The site on this polyketide cyclase from Rhodanobacteraceae posed a problem of mixed chemistry. Its exposed strands and flanking loops placed hydrophobic side chains among arginines and acidic residues, so a binder had to cover nonpolar surface without stranding charges away from water.

Target sequence: MTRIQVTQHIGHPAEAVWAVVGDFGGLHRWHPQVRRLDLSWEGRIRTLHLADGGRVVERLEARNDAACRCVYVLVDGSLPLAACRSTLAVHADGPACRVDWSCEFEPRREAGADVARLMEALYDEGLQALARALAIR

Starting design, a 72-residue helical minibinder: MRRRRGLTLEEYVELMFEAPDRFAEIQGAERAYLLALARLLRLIRDGADPDEIEAAQDEQWRAYDEYEAEAQ

Structure prediction before any mutation:
Amino acid sequence: MTRIQVTQHIGHPAEAVWAVVGDFGGLHRWHPQVRRLDLSWEGRIRTLHLADGGRVVERLEARNDAACRCVYVLVDGSLPLAACRSTLAVHADGPACRVDWSCEFEPRREAGADVARLMEALYDEGLQALARALAIR
Amino acid sequence: MRRRRGLTLEEYVELMFEAPDRFAEIQGAERAYLLALARLLRLIRDGADPDEIEAAQDEQWRAYDEYEAEAQ
Repeated sequence: MTRIQVTQHIGHPAEAVWAVVGDFGGLHRWHPQVRRLDLSWEGRIRTLHLADGGRVVERLEARNDAACRCVYVLVDGSLPLAACRSTLAVHADGPACRVDWSCEFEPRREAGADVARLMEALYDEGLQALARALAIR
Repeated sequence: MRRRRGLTLEEYVELMFEAPDRFAEIQGAERAYLLALARLLRLIRDGADPDEIEAAQDEQWRAYDEYEAEAQ
């Protein structure tokens, strides 16, 4: 079992940031590697169509708006991992906030360190893009 | 959906179980993987018991692992 976590401080209130990152159907609006997102089964499943042509299917496992936290799991995809369970959480820090994005997974046919770096880069790129998008607004 | 473009996930699952003849050329580990995925997705759609979904997910990962190993 391998775990990674990335963190981004964002100069906006936690509630405002949660309105964006907490939308399970909204990832494509802020993550640059997600070209299109389709929701299925009343919003419990999302299919991500990635910029590189890849496809990822995830299901929402838990959502708690009061805690600004959601958990989702990988169902299928071209990523070199299995049993991936991801958590996205927003923590208030006065007038600003901290966003934590983590996952736990089993590496597949590749070395776990390579997969961990891939996931860290994907999450870090997304949170940096989110911070830039909110700065304009 | 490497072999079928334009299908939604829901359409893929339905076709795999309702019209298997349209997938007759898919055999071996690839077919086992796609059937395991379709079964898992149907359980999720139907709101199956969490333990049943977890077992189907474990089977889907095992089938995927065998399929990926054969691809190389």

Every structure and outcome described here came from computation, and none was measured. All substitutions refer to the binder.

## Candidate 1

In p.Leu37Ala + p.Gln57Glu, the original leucine lay against target Asp76, while the glutamine touched target Val75 and hydrogen-bonded to its backbone. The pair ranked worse than the start and gave no reliable pose. Lost packing or a new acid near Asp76 could have been responsible.

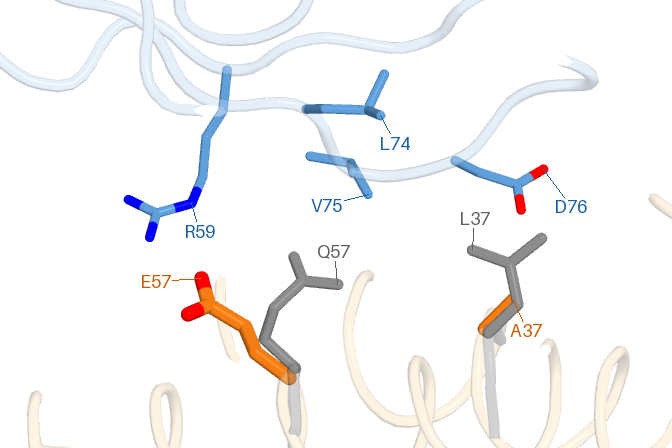
Substitutions p.Leu37Ala + p.Gln57Glu overlaid on the earlier pose, with old side chains gray, new ones orange and target residues, including Val75 and Asp76, blue. In every panel, a dashed line is a polar contact in that particular model; the description keeps to bonds found in a majority of the models.

## Candidate 2

The substitution p.Ile53Met replaced a helix 4 residue that only grazed target Arg59. Predicted affinity decreased. The binder could not be placed confidently, and such a marginal contact did little to explain the loss.

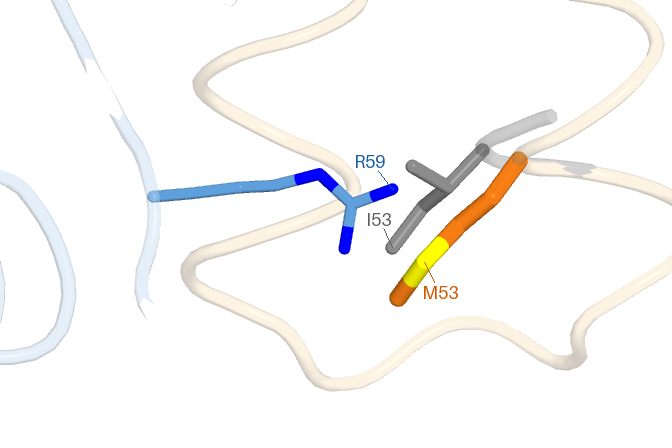
Substitution p.Ile53Met on the earlier pose, beside target Arg59.

## Candidate 3

Next came p.Tyr33Phe + p.Trp61Phe + p.Ala69Glu. The tyrosine had hydrogen-bonded to target Asp76, the tryptophan had covered target Leu74, Val75, Asp76 and Ala82, and the alanine had brushed target Arg109. The calculation disfavored the set and left its pose uncertain. Removing a hydroxyl and shrinking a broad ring were both plausible costs.

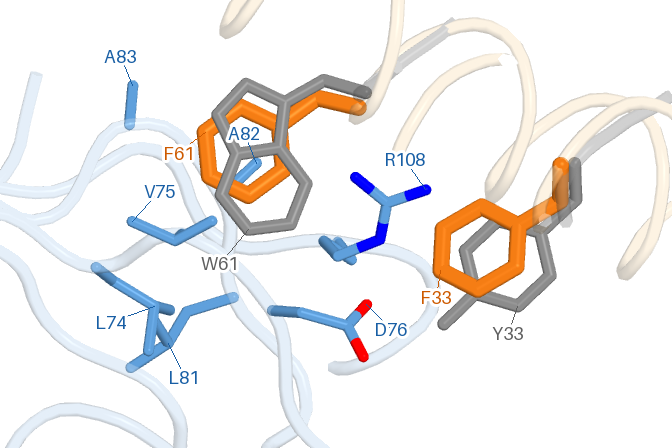
Substitutions p.Tyr33Phe + p.Trp61Phe on the earlier pose, near target Leu74, Val75, Asp76 and Ala82.

## Candidate 4

On helix 2, p.Leu9Met changed a residue resting on target Val57. It came out ahead in the prediction and became the current lead. Methionine kept that contact and added target Ser40 and Ile45, probably because its flexible, unbranched chain reached farther. Binder Val13 also settled against target Trp41.

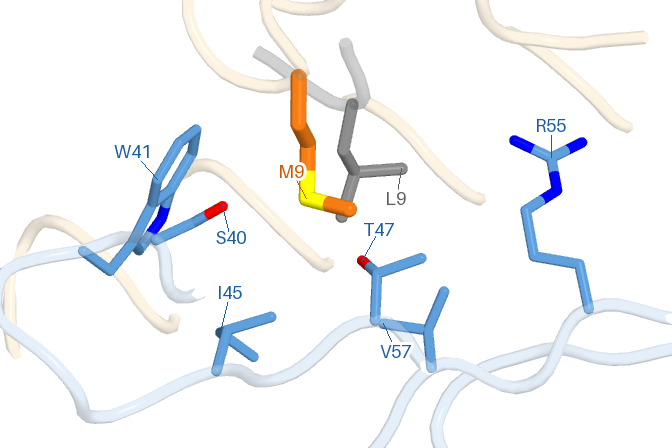
Substitution p.Leu9Met among target Ser40, Trp41, Ile45 and Val57.

## Candidate 5

Of the residues changed by p.Ile53Val + p.Glu54Asp + p.Glu68Met, the isoleucine skimmed target Arg59 and neither glutamate had a consistent partner. The candidate ranked far worse than the current lead. No dependable pose emerged, and the old contacts offered no explanation.

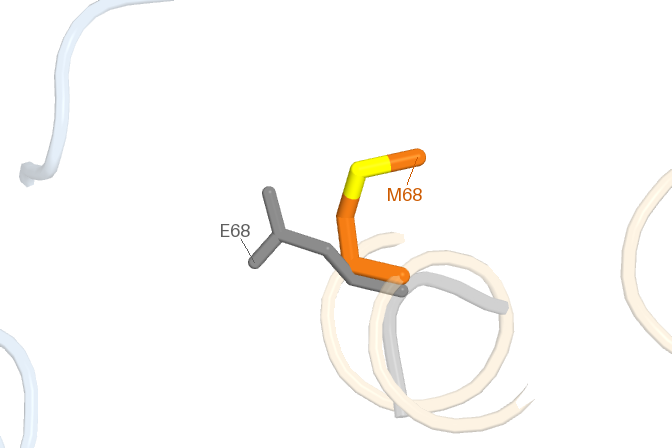
Substitution p.Glu68Met on the earlier pose, with no target residue close enough to draw.

## Candidate 6

The pair p.Tyr64Arg + p.Glu68Met replaced a tyrosine lying against target Arg108 and the same unpartnered glutamate. It came out behind in the prediction, with its placement unresolved. Making this end of helix 4 more positive may have been costly near Arg108.

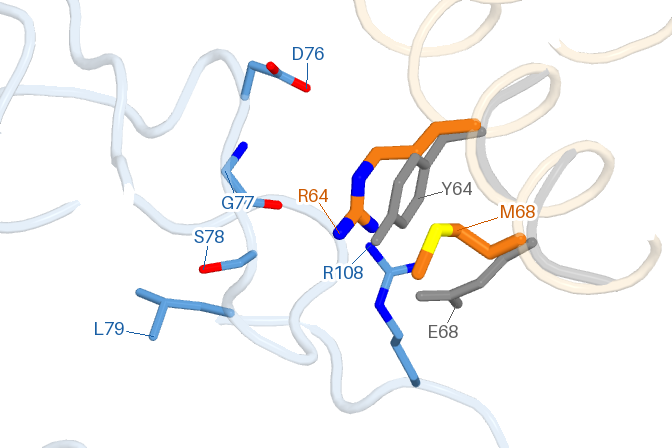
Substitutions p.Tyr64Arg + p.Glu68Met on the earlier pose, near target Asp76 and Arg108.

## Candidate 7

With p.Met9Pro + p.Tyr64Arg, the outgoing methionine had touched target Ser40, Ile45 and Val57, and the tyrosine target Arg108. Predicted affinity increased, and both substitutions were carried forward.

Binder Pro9 met target Trp41, while binder Arg64 formed a salt bridge with target Asp76 despite the nearby positive charge of Arg108. Binder Leu7 and Glu10 gained hydrogen bonds to target Arg55 and Ser40, respectively, although bonds to the backbones of target Trp41 and Val75 disappeared. Proline often suits the start of a helix, but its share could not be separated from the new charge pair's.

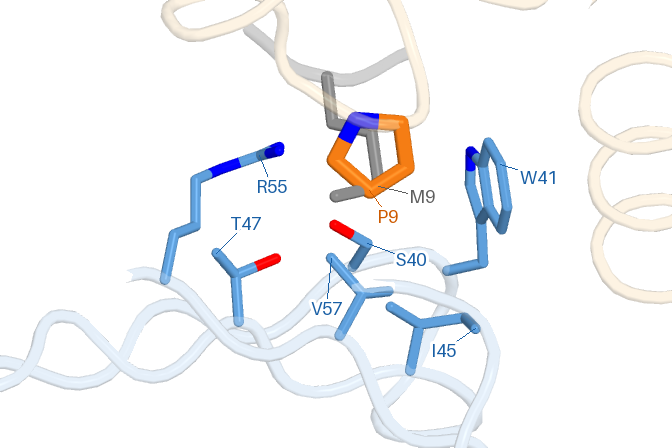
Substitution p.Met9Pro near target Ser40, Trp41 and Arg55.

## Candidate 8

Three acids were exchanged in p.Glu10Gln + p.Glu54Ile + p.Glu68Ile. In the current lead, Glu10 hydrogen-bonded to target Ser40, Glu54 now paired with target Arg59 and Arg85, and Glu68 with target Arg108. The calculation strongly disfavored the change. There was no trustworthy pose, but losing partners for those arginines was a likely cause.

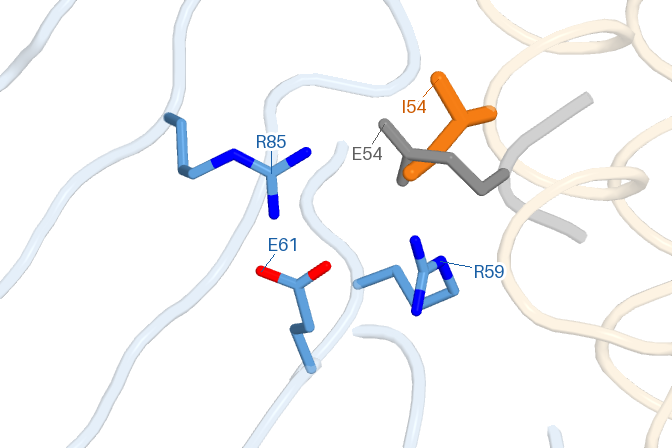
Substitution p.Glu54Ile facing target Arg59, Glu61 and Arg85.

## Candidate 9

Made alone, p.Glu68Met replaced the glutamate that leaned on target Arg108 and formed a salt bridge with it. Predicted affinity decreased sharply. Methionine scarcely reached Arg108, so in this background it apparently gave up a charge pair for almost no packing.

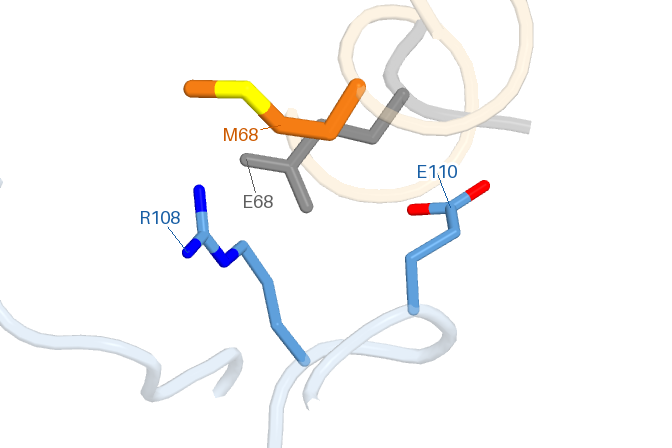
Substitution p.Glu68Met beside target Arg108 and Glu110.

## Candidate 10

The charge reversal p.Glu54Arg affected a residue bridging target Arg59 and Arg85, close to target Glu61. It ranked worse. The new arginine made only glancing contact with all three, suggesting that one target acid could not compensate for two neighboring positive charges.

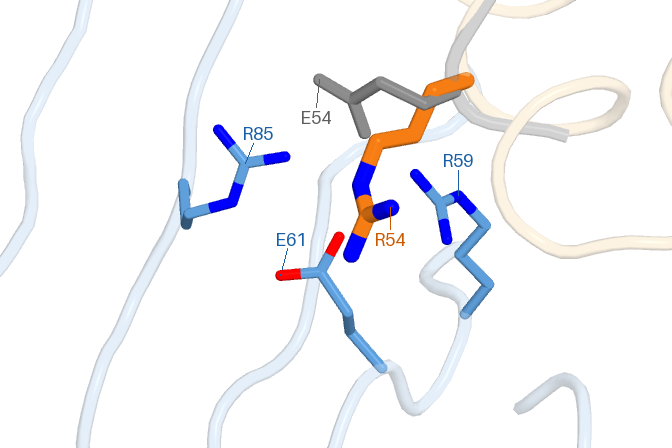
Substitution p.Glu54Arg with target Arg59, Glu61 and Arg85.

## Candidate 11

On helix 3, p.Ile44Gln altered a residue nestled against target Ile45 and Arg59, with a backbone hydrogen bond to target Arg44. This candidate fell far behind in the prediction and lacked a convincing pose. Glutamine could in principle make the same backbone bond, so the loss probably reflected a need for hydrophobic packing.

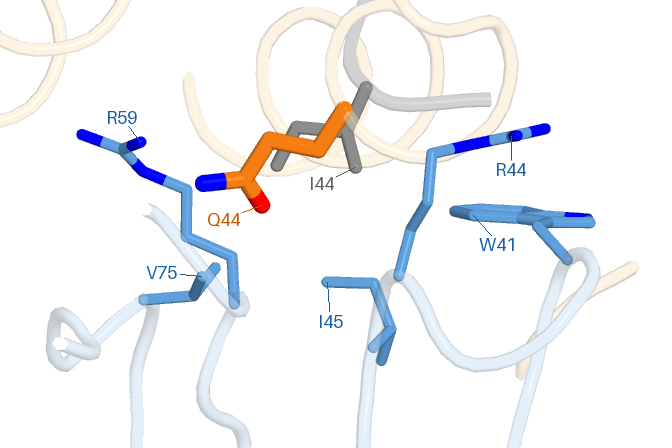
Substitution p.Ile44Gln on the earlier pose, among target Arg44, Ile45 and Arg59.

## Candidate 12

Before p.Tyr12Phe + p.Ile53Val + p.Glu54Asp, the tyrosine had no lasting target contact, the isoleucine rested on target Arg59, and the glutamate paired with target Arg59 and Arg85. The calculation favored the trio, which became the current lead.

Binder Phe12 stayed off the interface, Val53 still met target Arg59, and Asp54 kept only the Arg59 salt bridge. These contacts did not explain the gain. Two of the substitutions had also appeared in candidate 5, so their context evidently mattered.

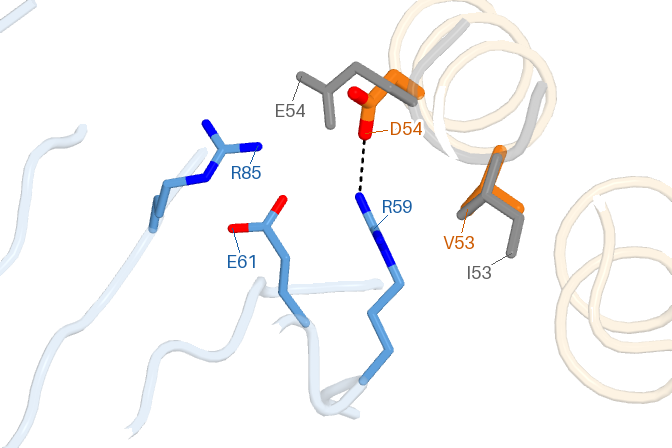
Substitutions p.Ile53Val + p.Glu54Asp near target Arg59, Glu61 and Arg85.

## Candidate 13

In helix 1, p.Arg3Asp reversed the charge of a residue with no stable target partner. It ranked far worse. Aspartate found no partner either, while binder Pro9 lost its packing against target Ser40, and binder Ile44 against target Arg44. The effect appeared indirect, and its cause was unclear.

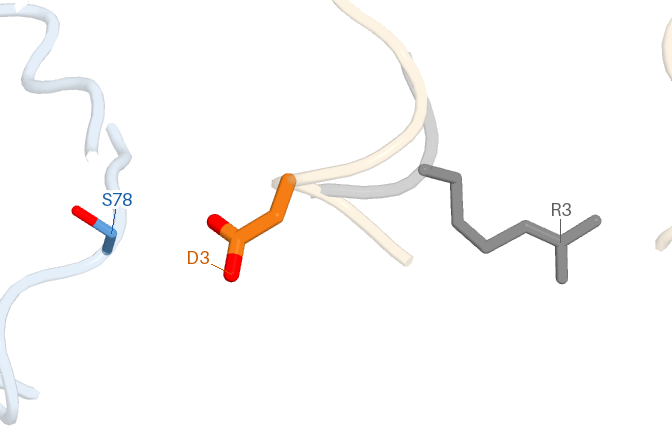
Substitution p.Arg3Asp near target Ser78, with the old binder overlaid on the new pose.

## Candidate 14

The pair p.Met16Phe + p.Asp65Gln changed a methionine without regular target contact and an aspartate salt-bridged to target Arg109. Predicted affinity was essentially unchanged, and the current lead stayed. Binder Gln65 still touched Arg109 without the charge pair, and renewed packing of binder Glu68 against target Arg108 may have offset the loss.

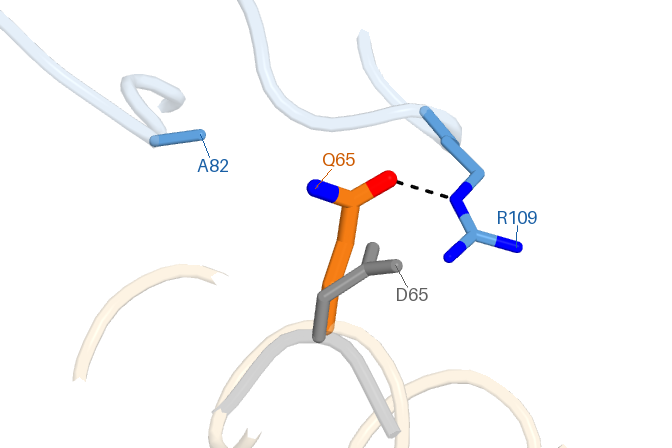
Substitution p.Asp65Gln beside target Ala82 and Arg109.

## Candidate 15

In p.Leu37His + p.Arg45Trp + p.Asp54Trp, the leucine had contacted target Asp76, the arginine target Trp41 and Arg44, and the aspartate target Arg59. The set was heavily disfavored by the calculation and produced no credible pose. Crowding by the new rings or loss of the Arg59 salt bridge could have contributed.

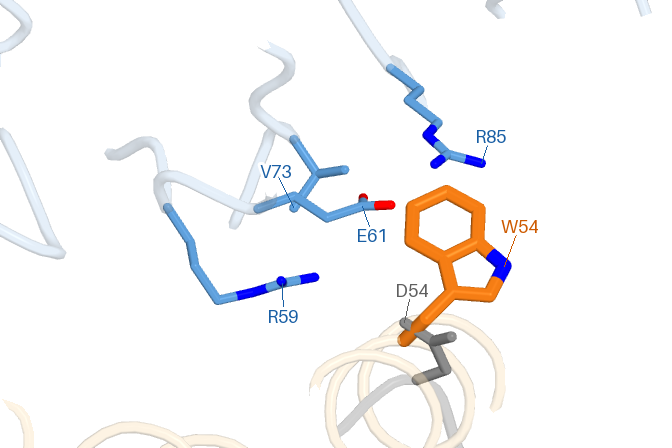
Substitution p.Asp54Trp near target Arg59, Glu61, Val73 and Arg85.

## Candidate 16

Two starting residues returned in p.Val53Ile + p.Arg64Tyr. The valine had touched target Arg59, while the arginine paired with target Asp76 and hydrogen-bonded to the backbone of target Gly77. Predicted affinity decreased.

Binder Ile53 kept the Arg59 contact, but Tyr64 lay against target Arg108 in place of those polar bonds, and binder Asp65 lost its salt bridge to target Arg109. This suggested that arginine suited position 64, without isolating its effect.

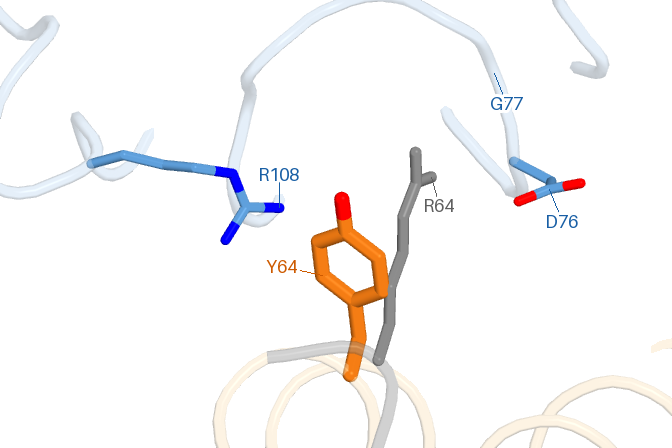
Substitution p.Arg64Tyr with target Asp76, Gly77 and Arg108.

## Candidate 17

With p.Tyr33Ile + p.Ile44Ser, the old tyrosine had hydrogen-bonded to target Asp76, and the old isoleucine had sat against target Arg44, Ile45 and Arg59. The pair came out far behind in the prediction, with no settled pose. As in candidate 11, a polar residue at binder position 44 probably hurt, although losing the tyrosine may also have mattered.

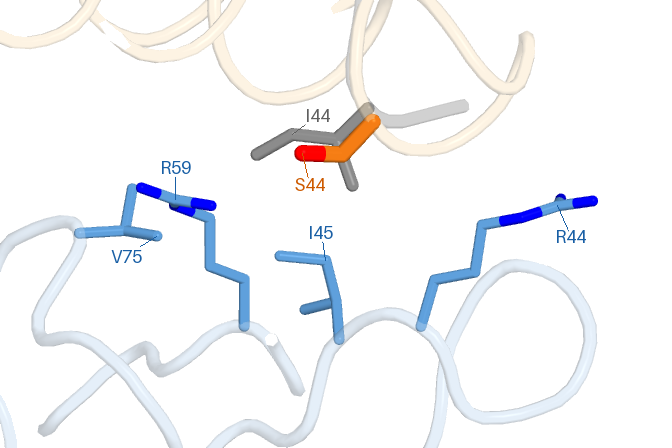
Substitution p.Ile44Ser on the earlier pose, near target Arg44, Ile45 and Arg59.

## Candidate 18

The combination p.Asp65Gln + p.Glu68Met replaced acids paired with target Arg109 and Arg108, respectively. It ranked better and became the current lead.

Binder Gln65 now touched target Ala82, and Met68 lay along target Pro80, Leu81, Ala82 and Arg108. Binder Tyr33, Leu37 and Leu40 also gained contacts with target Val75. Unlike in candidate 9, methionine seemed to find enough nonpolar surface to repay the lost salt bridge. Gln65, the substitutions from candidate 12, or both may have allowed that fit.

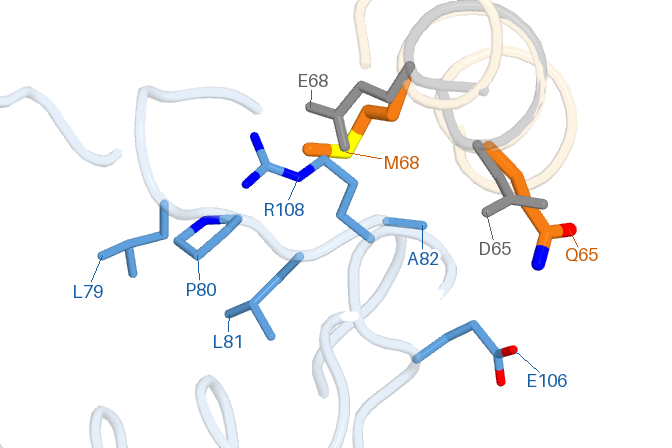
Substitutions p.Asp65Gln + p.Glu68Met near target Pro80, Leu81, Ala82 and Arg108, with the old binder overlaid on the new pose.

## The resulting design

Candidate 18 was the best overall and ranked far better than the start. It carried p.Leu9Pro + p.Tyr12Phe + p.Ile53Val + p.Glu54Asp + p.Tyr64Arg + p.Asp65Gln + p.Glu68Met, and its interface was predicted with confidence.

Final sequence: MRRRRGLTPEEFVELMFEAPDRFAEIQGAERAYLLALARLLRLIRDGADPDEVDAAQDEQWRARQEYMAEAQ

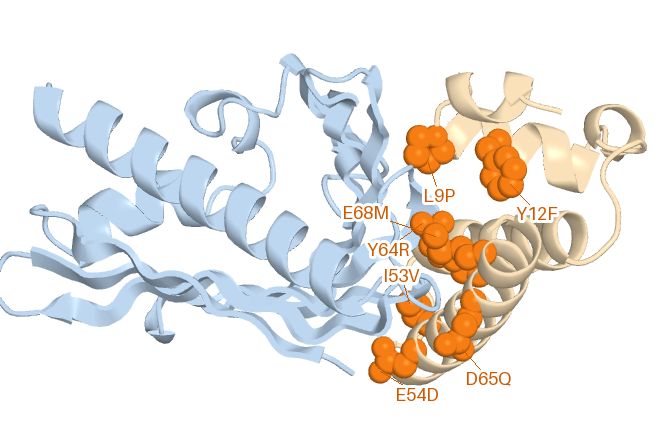
The whole final complex, with the target pale blue, the binder pale orange and side chains that differ from the start as orange spheres.

The predictions favored a hydrophobic center, with binder Ile44 against target Ile45 and Arg59, and binder Leu37, Leu40 and Leu41 over target Val75. On either side, binder Pro9 and Val13 met target Trp41, and binder Trp61 covered target Val73, Ala83 and Cys84. The preferred polar partners were an acid at binder position 54 for target Arg59, and binder Tyr33 and Arg64 for target Asp76, although those two were only ever changed alongside other residues.

The calculations argued against polar side chains at binder position 44, charge reversal at 3 or 54, and combinations that shrank the aromatics at 33 and 61. At position 68, they favored keeping the acid paired with target Arg108 unless the surrounding sequence let methionine pack along target Pro80 to Ala82.